Student: The target is a DUF2384 domain-containing protein from Shewanella.

Target sequence: MVDVSKSRELLEKAIGQYFSENEKKYIYPLLLNWSGNADNIISWFENEPIPAFGNKTAKSLCGSGQAEQVIEYLKAIESGGFA

Starting nanobody: QVQLVESGGGLVQAGGSLRLSCAASGFTVSRKVAYWYRQAPGKEREWVAAIIGRDDLKRYADSVKGRFTISRDNAKNTVYLQMNSLKPEDTAVYYCNVPVAERGGYLENYWGQGTQVTVSA

Predicted starting complex, target first:
Amino acid sequence: MVDVSKSRELLEKAIGQYFSENEKKYIYPLLLNWSGNADNIISWFENEPIPAFGNKTAKSLCGSGQAEQVIEYLKAIESGGFA
Amino acid sequence: QVQLVESGGGLVQAGGSLRLSCAASGFTVSRKVAYWYRQAPGKEREWVAAIIGRDDLKRYADSVKGRFTISRDNAKNTVYLQMNSLKPEDTAVYYCNVPVAERGGYLENYWGQGTQVTVSA
Repeated sequence: MVDVSKSRELLEKAIGQYFSENEKKYIYPLLLNWSGNADNIISWFENEPIPAFGNKTAKSLCGSGQAEQVIEYLKAIESGGFA
Repeated sequence: QVQLVESGGGLVQAGGSLRLSCAASGFTVSRKVAYWYRQAPGKEREWVAAIIGRDDLKRYADSVKGRFTISRDNAKNTVYLQMNSLKPEDTAVYYCNVPVAERGGYLENYWGQGTQVTVSA
């Protein structure tokens, strides 16, 4: 089981600059529920192209003022409806 | 088992229409991201359309805007691509894709097997 407080600290260092405090209150629990491993979340944020947004990464979208779109996209991939 | 199954492809003359379906089983497509991609012979697979999230935000590649419409029917757990004003360059195998954030921090991409669309001049 991954240490949740360490994972939150790693997320804050890597992505915290892109979100307001109100946005963090929503997005950090969502990301930590997705993964106990912040490295995988950070890798996605920095490296995975999102085709619907011109193949930009979440980092690039946030850097261009589109953090709200990243949050809505994360909501849309977060819920796995298995069986 | 998670499964996506495309259908509705076929042979059609230029200017015609087809509606593709992507039926999902083993998970729900409600509120998710769903994509349509296509791959023509000898070409890289390319993104065509997306429907995103609870509000059904719809986005399209420039080559299909105004001609194609993505939608979904949550009661049938099915995503659609309505293709109008078809052109020979739309000829391809069409795939649906659903990316899901899986426990453990992985992004899983579920793909269907594809459905052939052939547009004759």

Tutor: Every structure and binding outcome here is a prediction from a modeled interface, not a measurement.

Student: Numbering sequentially along the nanobody, the first step makes Thr28Ile and Val33Tyr in CDR1. What happens?

Tutor: Predicted affinity decreases sharply. Val33 had rested against target Tyr73, Ala76 and Ile77, with a backbone hydrogen bond to Ala76, while Thr28 only grazed target Gly81. The variant has no reliable pose. Tyrosine may be too bulky here, but the substitutions aren't separated.

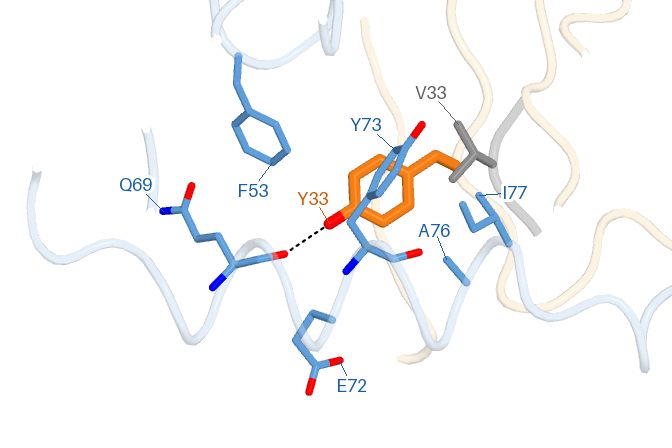
Val33Tyr near target Tyr73, Ala76 and Ile77, with the old side chain gray, the new one orange and target residues blue. These views use one predicted model apiece and draw its polar contacts as dashes; a bond that most other predictions lack is treated as absent in the text.

Student: What about Gly105Phe in CDR3?

Tutor: It is predicted to improve binding and becomes the parent. Glycine hardly met the target, whereas the ring nestles among target Trp34, Asn40, Ile41, Trp44 and Leu74, plausibly burying hydrophobic surface. Binder Ala101 also gains a hydrogen bond to Trp34, though binder Tyr35 loses one to target Tyr73.

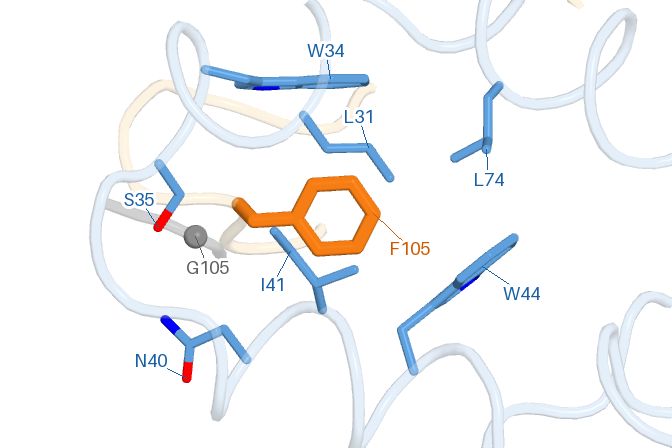
Gly105Phe with target Trp34, Ile41, Trp44 and Leu74.

Student: And Glu102Arg with Tyr106Thr, both in CDR3?

Tutor: The pair ranks worse. Position 102 loses its backbone hydrogen bond to target Trp34, and position 106 its faint contact with target Asn40. Binder Ala101 and Gly104 each lose a hydrogen bond too. Either substitution could be responsible.

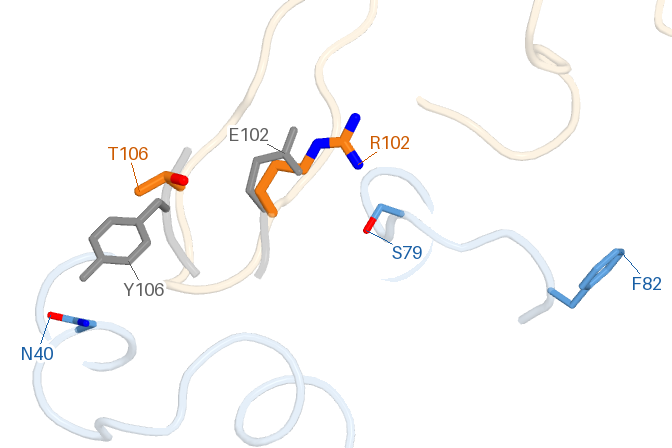
Glu102Arg and Tyr106Thr with target Asn40, Ser79 and Phe82.

Student: How do Ala101Gly and Tyr110Leu fare in that loop?

Tutor: They bring a large predicted loss, with no dependable pose. Ala101 had lain against target Trp34 and Ile77, bonding to both through its backbone, while Tyr110 just brushed target Phe82. Glycine removes a methyl and may loosen the loop, though the leucine could contribute.

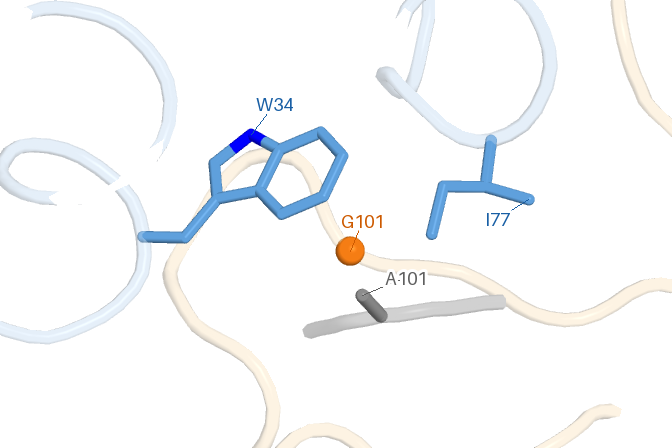
Ala101Gly beside target Trp34 and Ile77.

Student: What does Tyr110His do alone?

Tutor: It is predicted to weaken binding. The light touch on target Phe82 goes, as does binder Ala101's hydrogen bond to target Trp34. Perhaps the tyrosine helps support the loop.

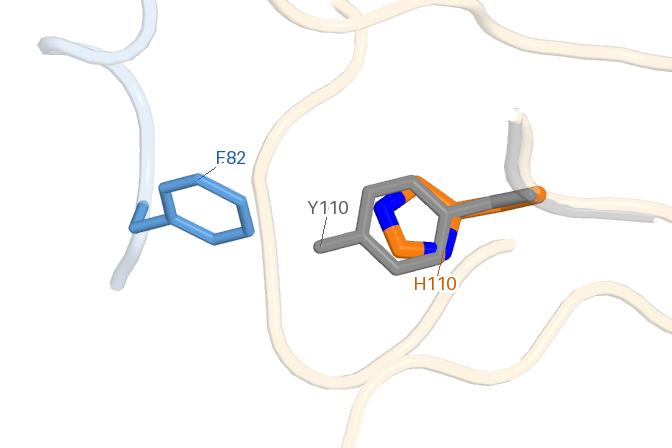
Tyr110His near target Phe82.

Student: What about Lys32Val in CDR1?

Tutor: Predicted affinity decreases. Lysine skimmed target Ala76, Glu78, Gly80 and Gly81, but valine reaches only Ala76, and binder Val33 loses its backbone bond there. A long, positive side chain may suit this acidic neighborhood better.

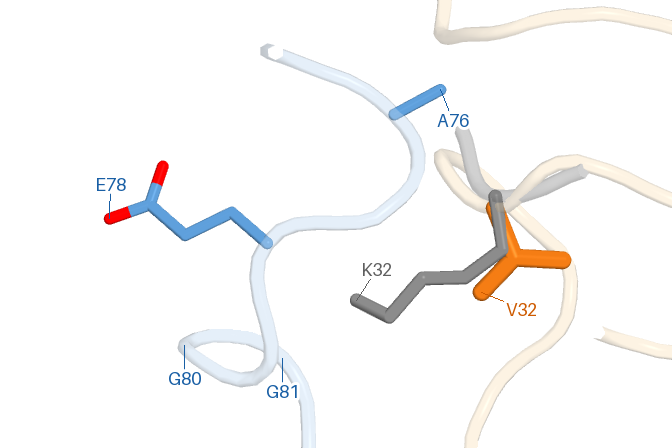
Lys32Val with target Ala76, Glu78, Gly80 and Gly81.

Student: And Ala101Glu?

Tutor: It ranks far worse, and no trustworthy pose emerges. Alanine's snug place against hydrophobic target Trp34 and Ile77 probably cannot accommodate a larger, charged group.

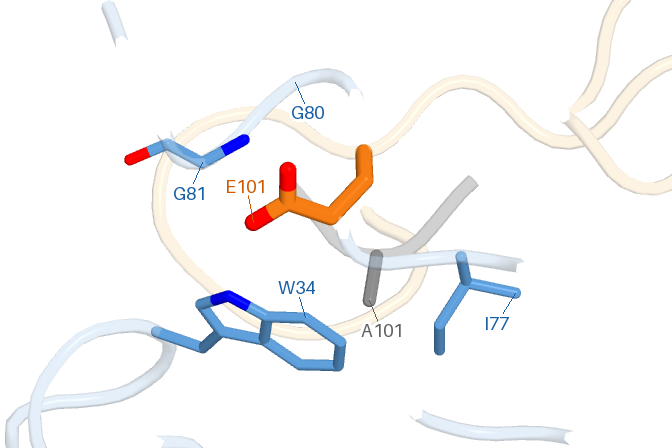
Ala101Glu with target Trp34, Ile77, Gly80 and Gly81.

Student: Phe105Tyr adds only a hydroxyl. What follows?

Tutor: A predicted loss. The ring gives up its hydrophobic contacts and merely skims target Trp34 and Ser35, while binder Gly104 loses its bond to target Asn40. The hydroxyl may be hard to bury there.

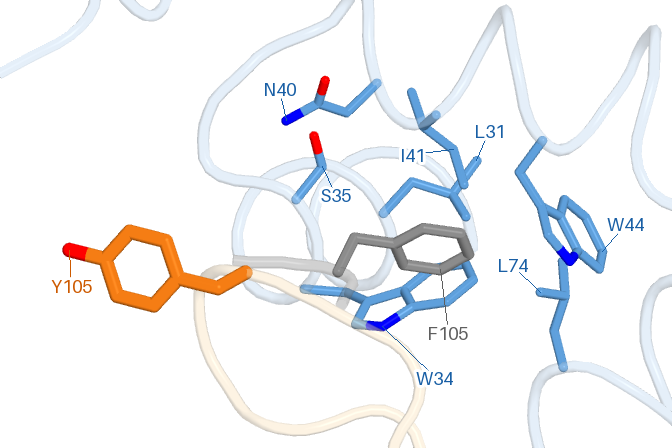
Phe105Tyr with target Trp34, Ser35, Ile41 and Trp44.

Student: And Phe105Leu?

Tutor: This is predicted to impair binding. Leucine keeps target Trp34, Ile41 and Trp44 and adds Leu31, but misses Asn40 and Leu74. Binder Ala101 and Gly104 each lose a hydrogen bond, so hydrophobicity alone seems insufficient.

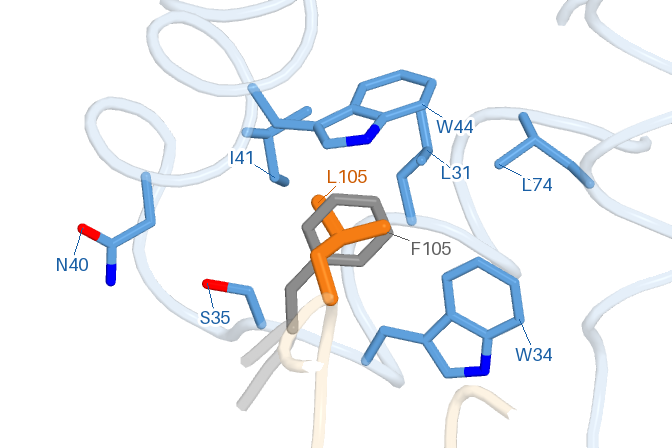
Phe105Leu among target Leu31, Trp34, Ile41 and Trp44.

Student: What about its neighbor, Gly104Ser?

Tutor: It ranks worse. Glycine's backbone bonded to target Trp34, Ser35 and Asn40, and serine keeps only the Trp34 bond. This turn may need glycine's conformational freedom.

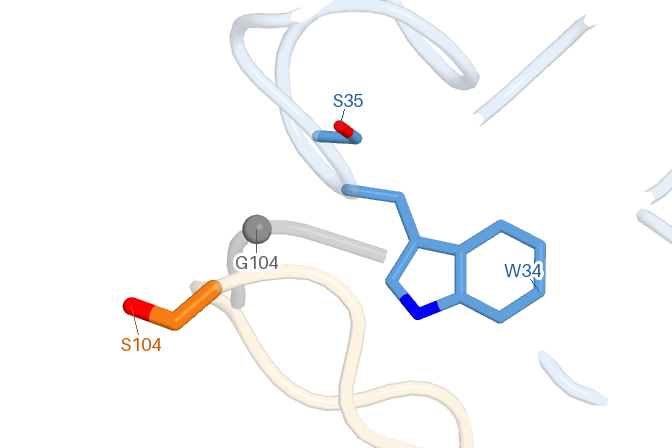
Gly104Ser beside target Trp34 and Ser35.

Student: What happens with Glu102Lys and Phe105Gly together?

Tutor: Predicted affinity increases, and this becomes the parent. Lys102 keeps the backbone bond to target Trp34. The ring's contacts vanish, but binder Tyr106 now bonds to Trp34, and binder Leu107 settles against target Trp34 and Ile77.

Student: Which substitution matters?

Tutor: Restoring glycine leaves Glu102Lys as the only difference from the start, which this design outranks, so lysine helps in that setting. Reversing the charge may suit the target's acidic groups, although no salt bridge appears.

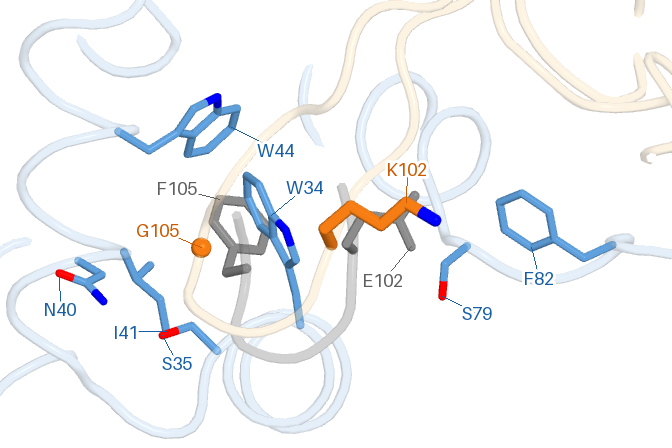
Phe105Gly and Glu102Lys with target Trp34, Trp44, Ser79 and Phe82.

Student: Does Lys32Arg change things?

Tutor: Predicted binding is essentially unchanged, so the parent keeps lysine. Its hydrogen bond to the backbone of target Gly80 gives way to light contacts around Ala76 to Gly80, and binder Thr28 loses its bonds to target Gly81. Retaining length and charge may be enough.

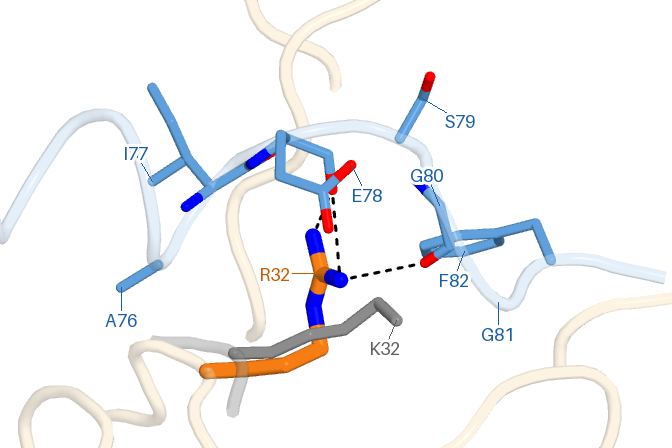
Lys32Arg near target Ala76, Ile77, Ser79 and Gly80.

Student: What about Val100Ala with Gly105Asn in CDR3?

Tutor: Together they are predicted to weaken binding greatly. Asparagine adds hydrogen bonds to target Trp34 and Ser35, but the smaller Ala100 loses target Ser79, keeping only Phe82. Binder Thr28 and Lys32 also lose their bonds to target Gly81 and Gly80. Those losses may outweigh the gains, though neither substitution is isolated.

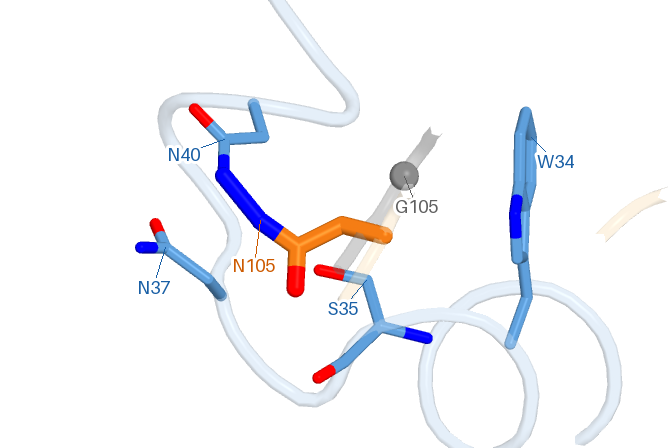
Gly105Asn with target Trp34, Ser35 and Asn40.

Student: And Ile52His in CDR2 with Val100Met?

Tutor: They rank far worse, leaving the pose uncertain. Ile52 had leaned on target Phe53, and Val100 on target Ser79 and Phe82. A polar ring or a longer chain could upset these fits, and we cannot tell which does.

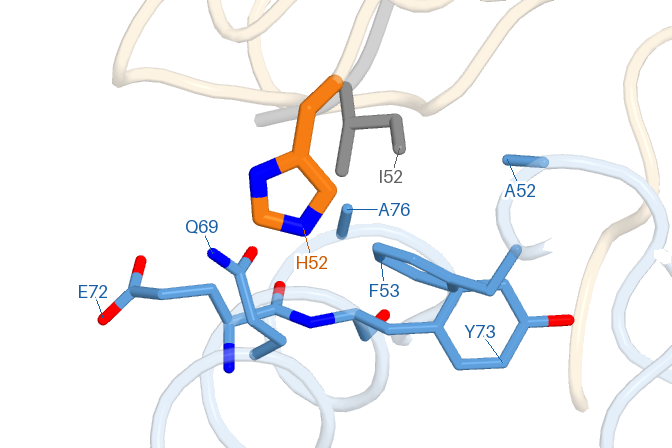
Ile52His laid onto the parent's pose, near target Ala52, Phe53 and Tyr73.

Student: What does Tyr106Thr do by itself?

Tutor: It is predicted to strengthen binding and is carried forward. Both residues bond to target Trp34 through the backbone, so the ring looks dispensable. A few contacts elsewhere disappear, and the contacts don't explain the gain. Its earlier pairing with Glu102Arg ranked worse, but that design also carried Phe105.

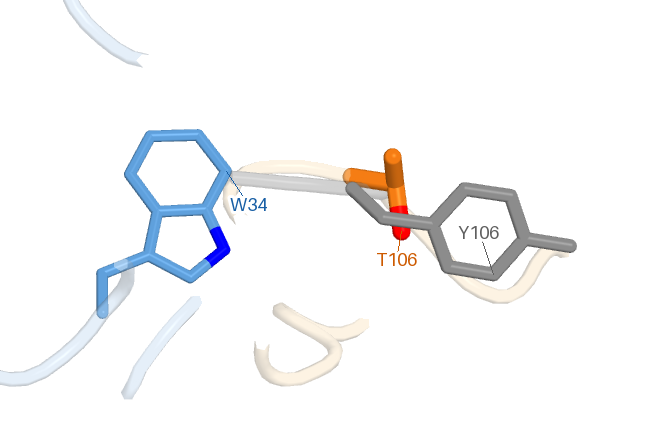
Tyr106Thr beside target Trp34.

Student: How about Arg59Ile in CDR2?

Tutor: Predicted affinity falls steeply. Isoleucine touches target Ala52 and Phe53, but cannot replace arginine's hydrogen bond to the Ala52 backbone. That bond probably anchors this side of the interface.

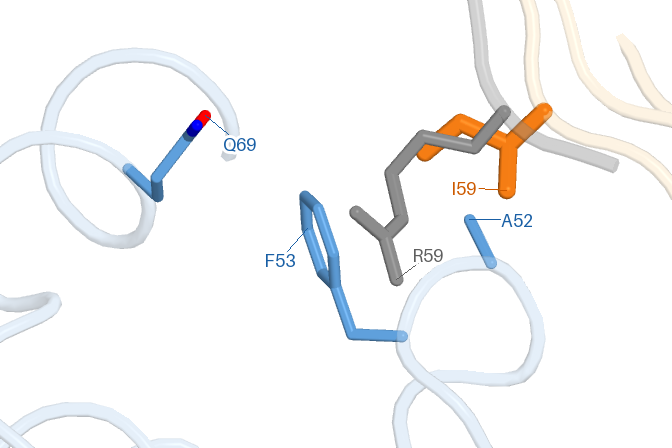
Arg59Ile with target Ala52 and Phe53.

Student: And Lys102Tyr?

Tutor: It gives a large predicted loss. Tyrosine keeps the backbone bond to target Trp34 and adds contact with target Ser79, but binder Gly104 loses target Asn40 and binder Leu107 loses target Ile77. Despite new CDR1 contacts, the ring may disturb CDR3, and the positive charge is gone.

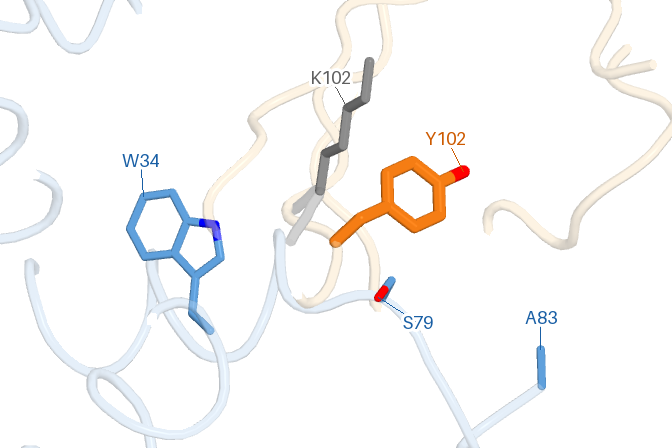
Lys102Tyr with target Trp34, Ser79 and Ala83.

Student: Which design is best overall?

Tutor: The one carrying just Glu102Lys and Tyr106Thr. It ranks far better than the start, and its modeled interface is confident.

Final sequence: QVQLVESGGGLVQAGGSLRLSCAASGFTVSRKVAYWYRQAPGKEREWVAAIIGRDDLKRYADSVKGRFTISRDNAKNTVYLQMNSLKPEDTAVYYCNVPVAKRGGTLENYWGQGTQVTVSA

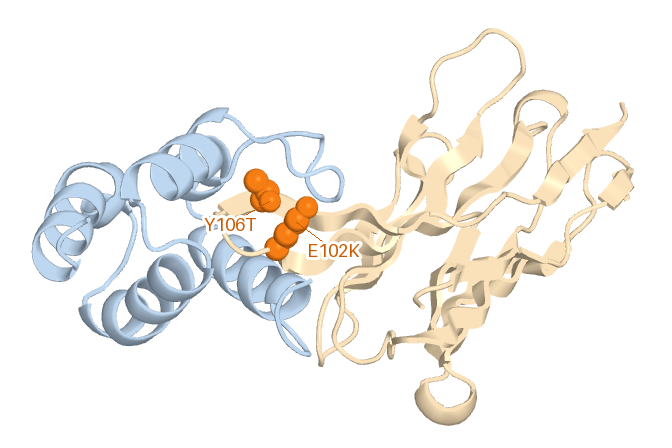
The final complex, target pale blue and binder pale orange, with side chains that differ from the start as orange spheres.

Student: So what does this target want from a binder?

Tutor: The predictions favor a CDR3 whose backbone grips target Trp34, here through positions 102 and 104 to 106. They favor small Ala101 against target Trp34 and Ile77, lysine at 102, glycine at 104 and threonine at 106. Phenylalanine at 105 helps in the starting background, but the best design has glycine.

Elsewhere, they favor a long, positive side chain at binder position 32, and Arg59 bonding to the backbone of target Ala52. The best model also keeps hydrophobic contacts from binder Val33 to target Tyr73 and Ala76, from binder Tyr35 and Trp47 to target Pro51 and Ala52, and from binder Ile52 to target Phe53.

They disfavor glutamate at 101, tyrosine at 102, serine at 104, histidine at 110, and short hydrophobic residues at 32 or 59. Enlarging 33 or changing 52 or 100 looks risky, though that evidence comes only from paired substitutions.